User: The target is a lipoprotein: MRPFLLAALAALALAGCQKSTETAITRTTANGVDTLYSKRTVVDGVARFECMASRSGQCHYLLLDPACRPDAACAKAPIRSFALAVGTTQEFRDLPKGFAQCVSEDRKEQCHRE
The starting antibody Fv is: VH: QVQLVQSGAEVKKPGSSVKVSCKASGGTFRYYYDSWVRQAPGQGLEWMGWIYPPFGTTHYAQKFQGRVTITADESTSTAYMELSSLRSEDTAVYYCARLQRNGMYWGQGTLVTVSS VL: DIQMTQSPSSLSASVGDRVTITCRASQGILSVLNWYQQKPGKAPKLLIYDASSLKSGVPSRFSGSGSGTDFTLTISSLQPEDFATYYCQQLDDKSFTFGQGTKVEIK

In silico complex, binder last:
Amino acid sequence: MRPFLLAALAALALAGCQKSTETAITRTTANGVDTLYSKRTVVDGVARFECMASRSGQCHYLLLDPACRPDAACAKAPIRSFALAVGTTQEFRDLPKGFAQCVSEDRKEQCHRE
Amino acid sequence: QVQLVQSGAEVKKPGSSVKVSCKASGGTFRYYYDSWVRQAPGQGLEWMGWIYPPFGTTHYAQKFQGRVTITADESTSTAYMELSSLRSEDTAVYYCARLQRNGMYWGQGTLVTVSS
Amino acid sequence: DIQMTQSPSSLSASVGDRVTITCRASQGILSVLNWYQQKPGKAPKLLIYDASSLKSGVPSRFSGSGSGTDFTLTISSLQPEDFATYYCQQLDDKSFTFGQGTKVEIK
Repeated sequence: MRPFLLAALAALALAGCQKSTETAITRTTANGVDTLYSKRTVVDGVARFECMASRSGQCHYLLLDPACRPDAACAKAPIRSFALAVGTTQEFRDLPKGFAQCVSEDRKEQCHRE
Repeated sequence: QVQLVQSGAEVKKPGSSVKVSCKASGGTFRYYYDSWVRQAPGQGLEWMGWIYPPFGTTHYAQKFQGRVTITADESTSTAYMELSSLRSEDTAVYYCARLQRNGMYWGQGTLVTVSS
Repeated sequence: DIQMTQSPSSLSASVGDRVTITCRASQGILSVLNWYQQKPGKAPKLLIYDASSLKSGVPSRFSGSGSGTDFTLTISSLQPEDFATYYCQQLDDKSFTFGQGTKVEIK
């Protein structure tokens, strides 16, 4: 067995084990209590959303095309709209790299304020 | 892990009310739901409602709307479920169940028997 | 409220069999779905959360899969202690509804 083939397999295994990890936290607090608390982790293209607190009992999500900014109007429709009960999680494997988001206590049609 | 201990069995007459308690201890977490779930003899699990104690918000199954009240006292780590206008078909084991951090933790159940 | 329909209502199987229980939601849901085991006279026990995540301490012969409307609990090699009733529960909306249950009997 050639050393080059073993090194190539090891390099591919290391590349497959190297993780691209992004973490985003949305947290708002009033009177010492979290009114909204959500954590998103993206590891190797798998986005995991965790709702840890919300005044409504749900975290509401809008996921946006990478070309959109959450603080501005965008011609493109949200790629996903969903809610999570506090204490639950959801994974998605099909989101475009660099997607934007907003998280809110209640369902919204858009991230930006009008 | 969090442990939930419920109040003891009760025998009630039709038309009366019952209030079941559920005390949490151990691995508690600040943000959680306490659900109440009942099971009539030989039947499946039936979700009745929940409370989200940090804000005192509640949500009830439509079937129980108007008859069930779920409350919590965070200072004693205790949730309560009160069911009014009892009927014989309310005879069941009543469970509390806590949702916290992807876990669902159950009390031991409380048998409520409604008979004339 | 989202209704959950389990199938079959009951089944009999031999030790070592692969057992599959399905749960169908009345509308598309996220994968926020739990599976429980309940033995007679006992409280339910969480097996699977988030459709496919195995709860710590649960044997690896239990697995969950599915998304949208169709979810599956699988026991890869049925054991005598797996005699129980199994329930799914959705947590996708505010009403945390259960399926009607599947009774598994060991022959």
How does it sit?

Reply: Every structure and outcome here is predicted, not measured. Numbering is sequential along each chain. Heavy-chain aromatics Y31, Y33, Y52 and F55 cover target V33 to T35, much of the A53 to G57 stretch, and A85 and V86. The light chain lies mainly along target F82 to F92.

User: Light-chain F96 rests on target A85. Would F to Y at position 96 be expected to outcompete the starting design?

Reply: No, it is predicted to lose badly. No reliable pose emerges; perhaps the added hydroxyl fits poorly in this nonpolar spot.

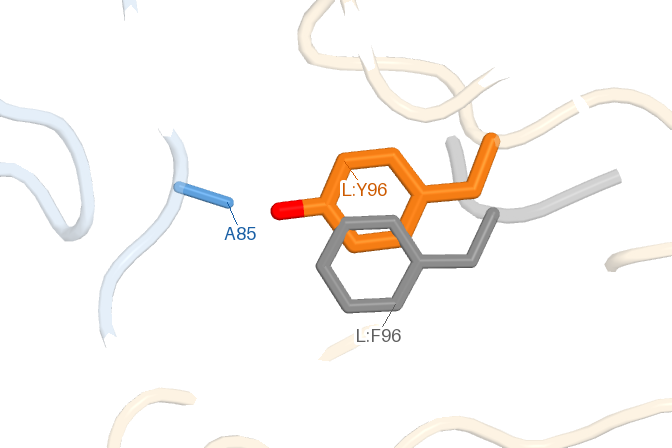
Light-chain F to Y at position 96 near target A85, with the old side chain gray, the new orange and the target blue. The close-ups each come from a single predicted structure, whose polar contacts are dashed; only those that persist from model to model count as bonds in the text.

User: Light-chain V32 contacts target T88, and light-chain D93 grazes target Q58. Claim: V to I at position 32 plus D to G at position 93 leaves predicted binding about equal. True or false?

Reply: True, so neither is kept. The isoleucine also reaches target L84 and the glycine still grazes Q58, but losses elsewhere may offset any gain.

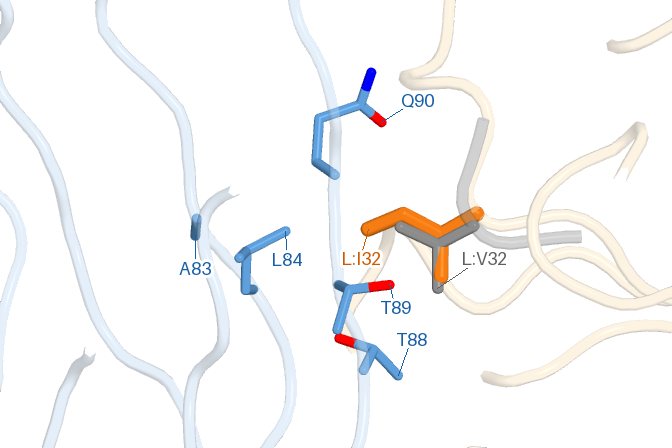
Light-chain V to I at position 32, near target L84 and T88.

User: Would light-chain V to H at position 32, at that same T88 contact, be considered affinity-maturing?

Reply: No, predicted affinity stays flat, and valine remains. Histidine instead touches target L84 and hydrogen-bonds to target Q90, apparently an even trade.

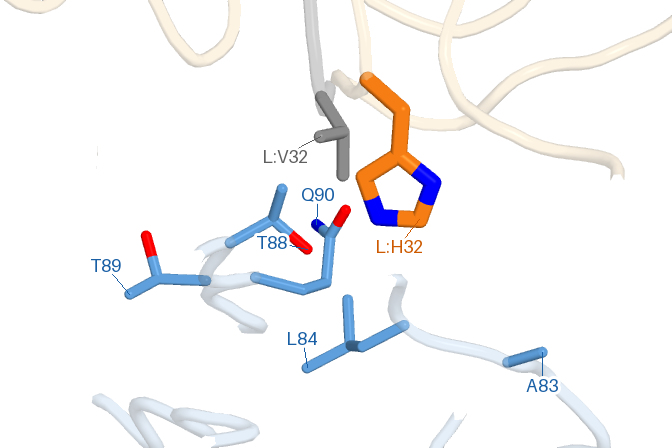
Light-chain V to H at position 32, near target L84, T88 and Q90.

User: Light-chain L91 also leans on target T88. Does L to A at position 91 weaken predicted binding?

Reply: Yes, severely. The variant finds no dependable pose, suggesting that alanine is too short to supply leucine's packing.

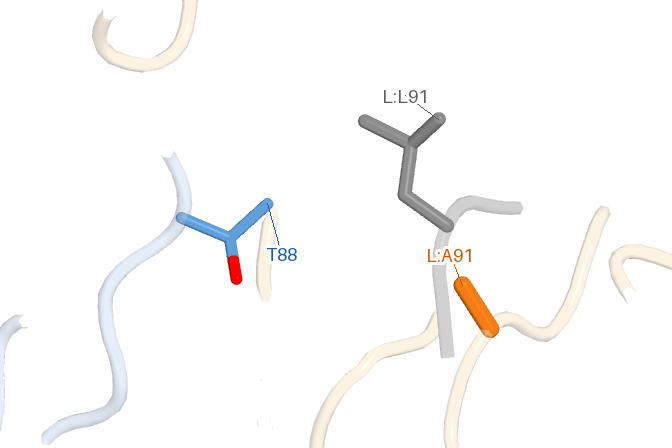
Light-chain L to A at position 91, near target T88.

User: Heavy-chain Y31 hydrogen-bonds to target D34 and touches target A53, while heavy-chain F55 covers target V33, T35 and R55. Does Y to W at position 31 with F to Y at position 55 leave affinity intact?

Reply: No, predicted affinity drops sharply. The pose becomes uncertain, and neither mutation can be blamed alone.

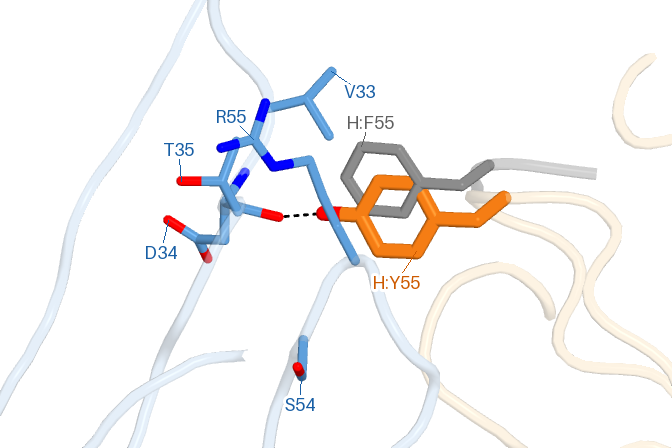
Heavy-chain F to Y at position 55, near target V33, T35 and R55.

User: Would heavy-chain Y to K at position 31, changing only that partner of D34, outcompete the incumbent?

Reply: No, it is expected to lose heavily, with no settled pose. A positive charge near the aspartate seemingly cannot replace tyrosine's ring and hydrogen bonds.

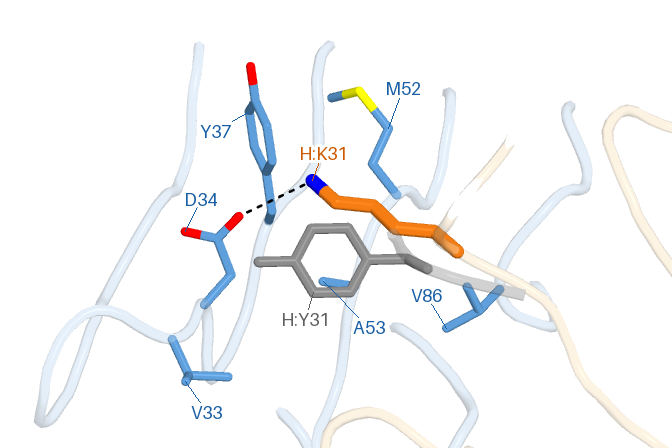
Heavy-chain Y to K at position 31, near target D34 and A53.

User: Heavy-chain Y33 hydrogen-bonds to the target G57 backbone and contacts target A85 and V86. Take Y to A at position 33 with heavy-chain Y to L at position 31. True or false: variant and incumbent bind about equally?

Reply: False; the variant is predicted to bind worse. The leucine makes no lasting contact and the alanine only brushes target V86, so both may be too small to replace the rings.

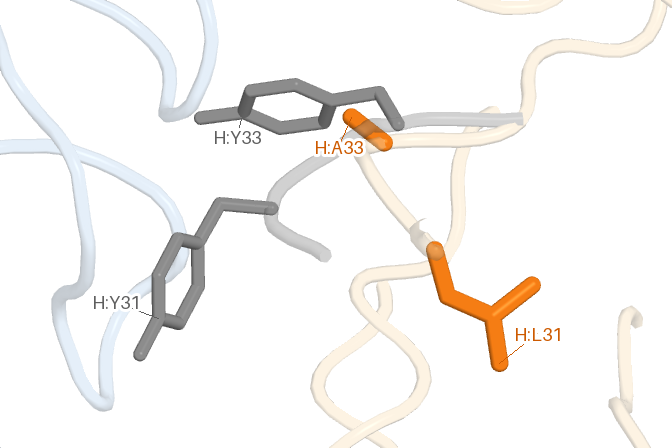
Heavy-chain Y to L at position 31 and Y to A at position 33, with the old binder laid onto the new pose.

User: Heavy-chain N102 pairs backbone to backbone with target G87. Would N to S at position 102 mature affinity?

Reply: No, computed affinity stays level, and asparagine remains. Serine keeps that hydrogen bond and adds another to the G87 backbone. A main-chain contact probably depends little on the side chain.

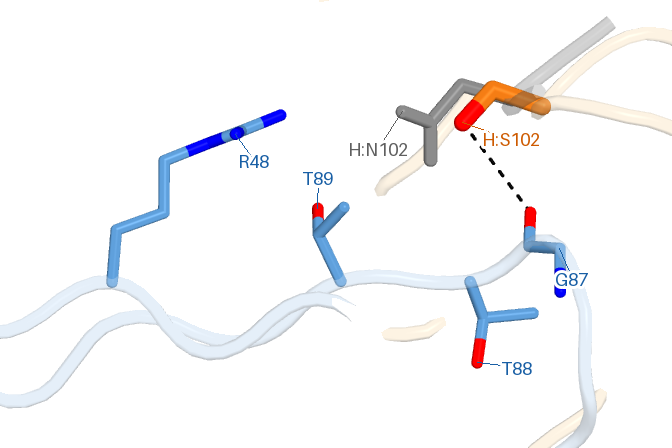
Heavy-chain N to S at position 102, near target G87 and T89.

User: Light-chain K94 lies against target Q58. Does K to Q at position 94 weaken binding?

Reply: No, modelled binding looks unaffected, and lysine stays. Glutamine only skims Q58, suggesting this contact contributes little.

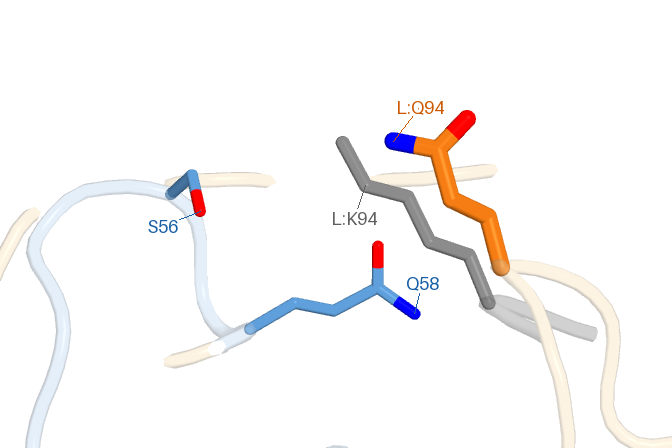
Light-chain K to Q at position 94, near target S56 and Q58.

User: Heavy-chain F29 has no consistent target contact. Does F to Y at position 29 leave affinity unchanged?

Reply: No, predicted affinity actually increases, and this variant becomes the incumbent. Tyrosine hydrogen-bonds to the target M52 backbone, so its hydroxyl plausibly provides a new anchor.

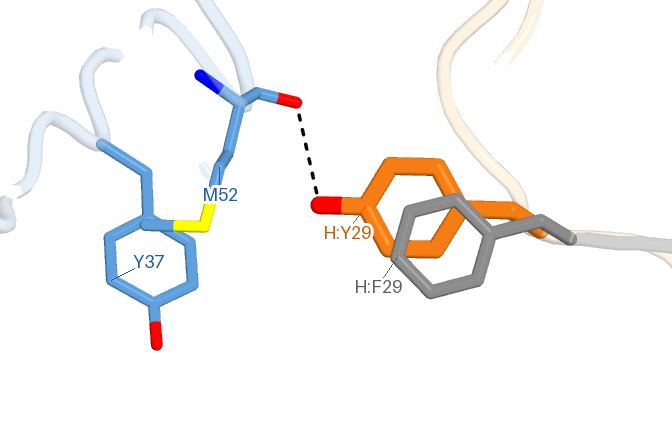
Heavy-chain F to Y at position 29, near target Y37 and M52.

User: Heavy-chain L99 presses on target T88 in this incumbent. Would L to S at position 99 outcompete it?

Reply: No, it is predicted to fall far behind, without a credible pose. Small, polar serine probably leaves a gap beside the threonine.

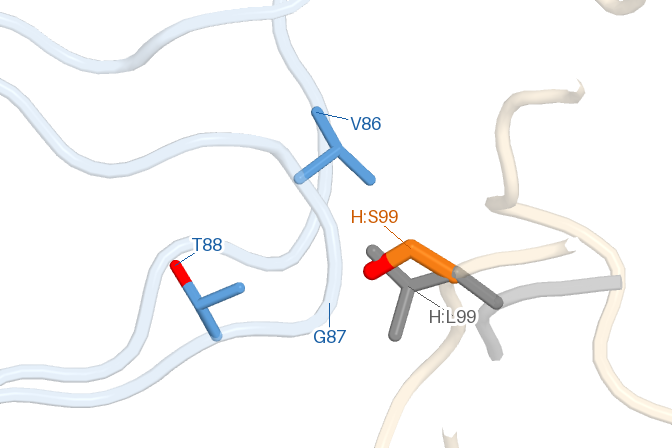
Heavy-chain L to S at position 99, near target V86, G87 and T88.

User: Heavy-chain Y52 hydrogen-bonds to the target S54 backbone and touches target G57 and V86. Combine Y to E at position 52 with light-chain K to N at position 94, beside target Q58. True or false: binding stays about equal?

Reply: False; predicted binding is far worse, and the pose is unresolved. Since position 94 tolerates glutamine, replacing the ring with a charge is the likelier cause, though it is not isolated.

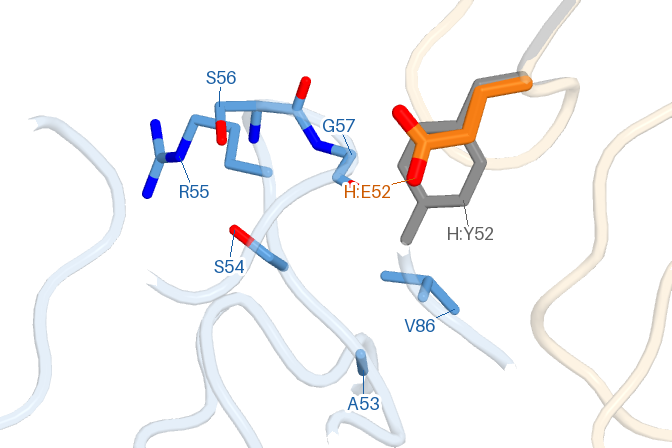
Heavy-chain Y to E at position 52, laid onto the earlier pose near target S54, G57 and V86.

User: Heavy-chain Y31 contacts target V33, D34 and A53, and heavy-chain F55 still covers target V33, T35 and R55. Would Y to A at position 31 with F to E at position 55 mature affinity?

Reply: No, it greatly erodes predicted affinity. No clear pose remains, plausibly because this patch loses both its aromatic partners.

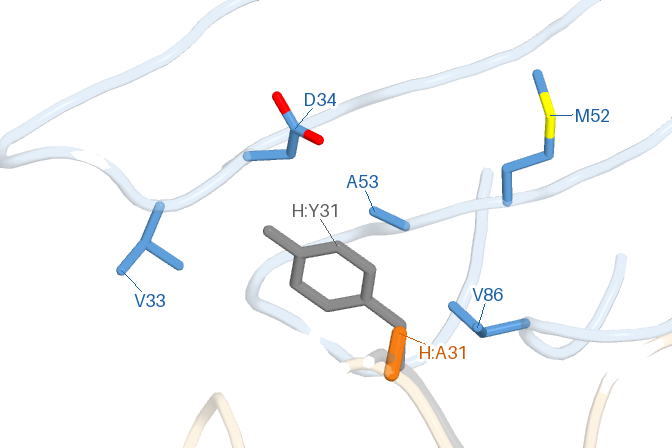
Heavy-chain Y to A at position 31, laid onto the earlier pose near target V33, D34 and A53.

User: Light-chain D50 hydrogen-bonds to target T89. Does D to L at position 50 weaken binding when paired with heavy-chain Y to S at position 52, the ring over target S54?

Reply: Yes, predicted binding falls steeply, with no trustworthy pose. Losing the ring, the polar contact or both could be responsible.

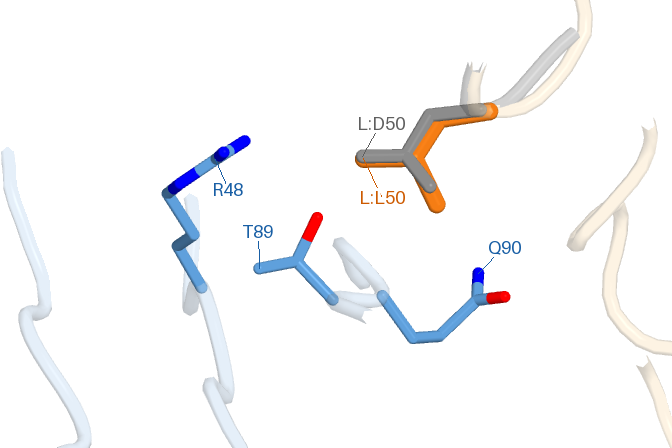
Light-chain D to L at position 50, laid onto the earlier pose near target R48, T89 and Q90.

User: Heavy-chain Y33 contacts target G57, A85 and V86, while light-chain D92 grazes target Q58 and A83. Does Y to L at position 33 with D to Y at position 92 leave affinity where it is?

Reply: No, predicted affinity rises, and both mutations join the incumbent. The leucine sits against target V86, while the new tyrosine remains peripheral. Heavy-chain W50 now meets target G57, and heavy-chain Y31 reaches target Y37 and M52, although heavy-chain Y29, R30 and Y31 lose hydrogen bonds to the target backbone. Repacking may explain the gain, but neither mutation earns sole credit.

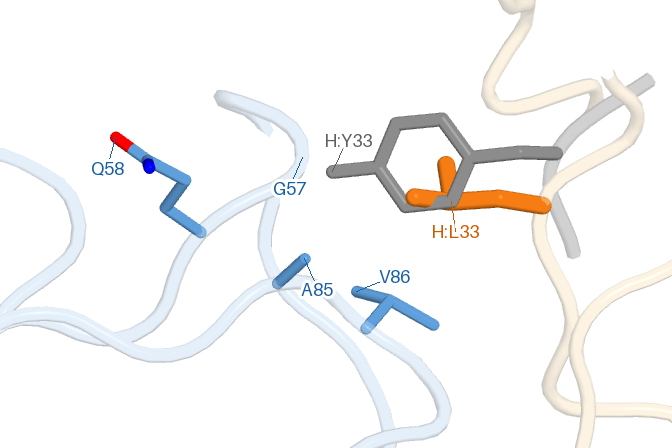
Heavy-chain Y to L at position 33, near target G57, A85 and V86.

User: Heavy-chain Y52 now covers target A53, S54, G57 and V86, and light-chain D50 only brushes target T89 and Q90. Would Y to D at position 52 with D to N at position 50 outcompete the incumbent?

Reply: No, it is predicted to lose by a wide margin. The asparagine hydrogen-bonds to the target T89 backbone, but the new aspartate hardly reaches target S54. Lost aromatic packing probably dominates.

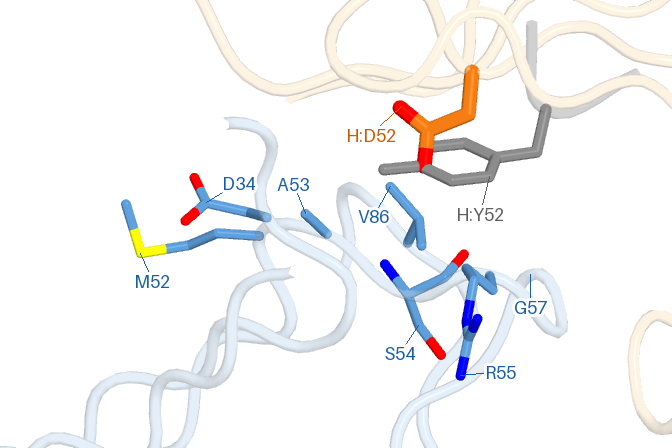
Heavy-chain Y to D at position 52, near target A53, S54 and V86.

User: On that same patch, take heavy-chain Y to F at position 52 alone. True or false: it binds about as well as the incumbent?

Reply: False; it is predicted to bind better and becomes the incumbent. Phenylalanine retains target A53, S54 and V86, and heavy-chain Y31 regains its bond to the target D34 backbone. The tyrosine's bond to S54 is already absent before this mutation, so a ring without a hydroxyl may fit more comfortably.

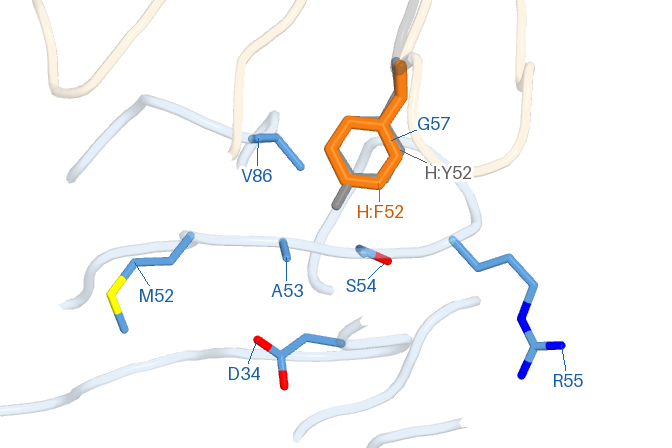
Heavy-chain Y to F at position 52, near target A53, S54 and V86.

User: Would heavy-chain F to W at position 52, over those same target residues, count as affinity-maturing?

Reply: No, it erodes predicted affinity. Tryptophan adds contact with target R55, but heavy-chain Y31 again loses its bond to the target D34 backbone. The larger ring may displace its neighbours.

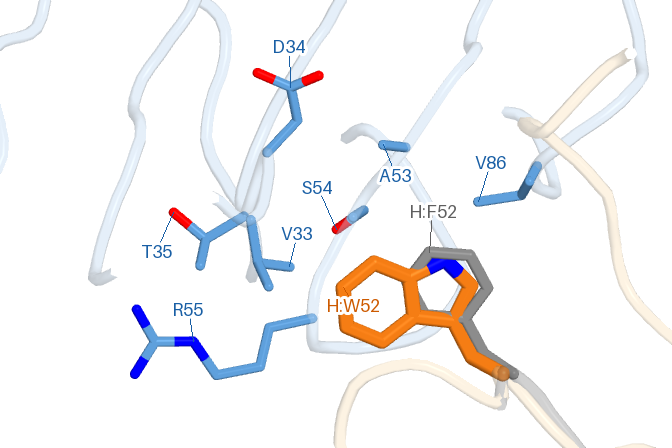
Heavy-chain F to W at position 52, near target A53, S54, R55 and V86.

User: Which design is best overall?

Reply: It carries heavy-chain Y29, L33 and F52 with light-chain Y92, and is predicted to bind far better than the start, in a confidently modelled pose.

Its sequence is: VH: QVQLVQSGAEVKKPGSSVKVSCKASGGTYRYYLDSWVRQAPGQGLEWMGWIFPPFGTTHYAQKFQGRVTITADESTSTAYMELSSLRSEDTAVYYCARLQRNGMYWGQGTLVTVSS VL: DIQMTQSPSSLSASVGDRVTITCRASQGILSVLNWYQQKPGKAPKLLIYDASSLKSGVPSRFSGSGSGTDFTLTISSLQPEDFATYYCQQLYDKSFTFGQGTKVEIK

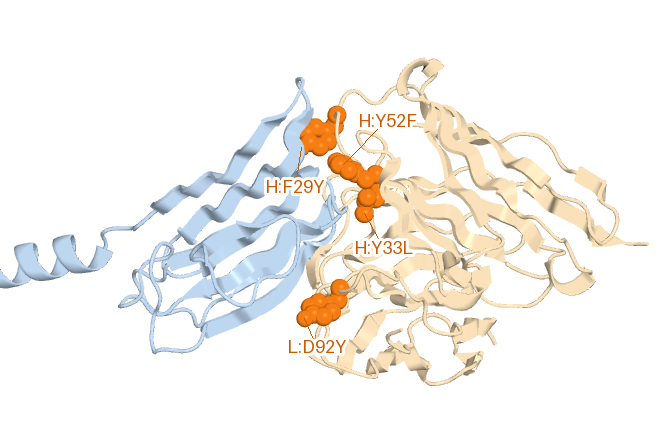
The final complex, with the target pale blue, the binder pale orange and the changed side chains as orange spheres.

User: What does this target want from a binder?

Reply: The predictions favor heavy-chain aromatics: tyrosine at 31 to hydrogen-bond with target D34, phenylalanine at 52 over target A53, S54 and V86, and probably phenylalanine at 55, which is never changed alone. They also favor substantial nonpolar side chains, with heavy-chain L99 and light-chain L91 against target T88, and light-chain F96 against target A85. Heavy-chain Y29 helps when introduced, though its hydrogen bond does not persist, and heavy-chain L33 and light-chain Y92 help as a pair.

Light-chain positions 32, 93 and 94 and heavy-chain position 102 tolerate the mutations tried. The predictions argue against shrinking the leucines at target T88, adding a hydroxyl to light-chain F96, replacing heavy-chain Y31, or giving heavy-chain position 52 a larger ring or, judging from paired mutations, a small polar or acidic side chain.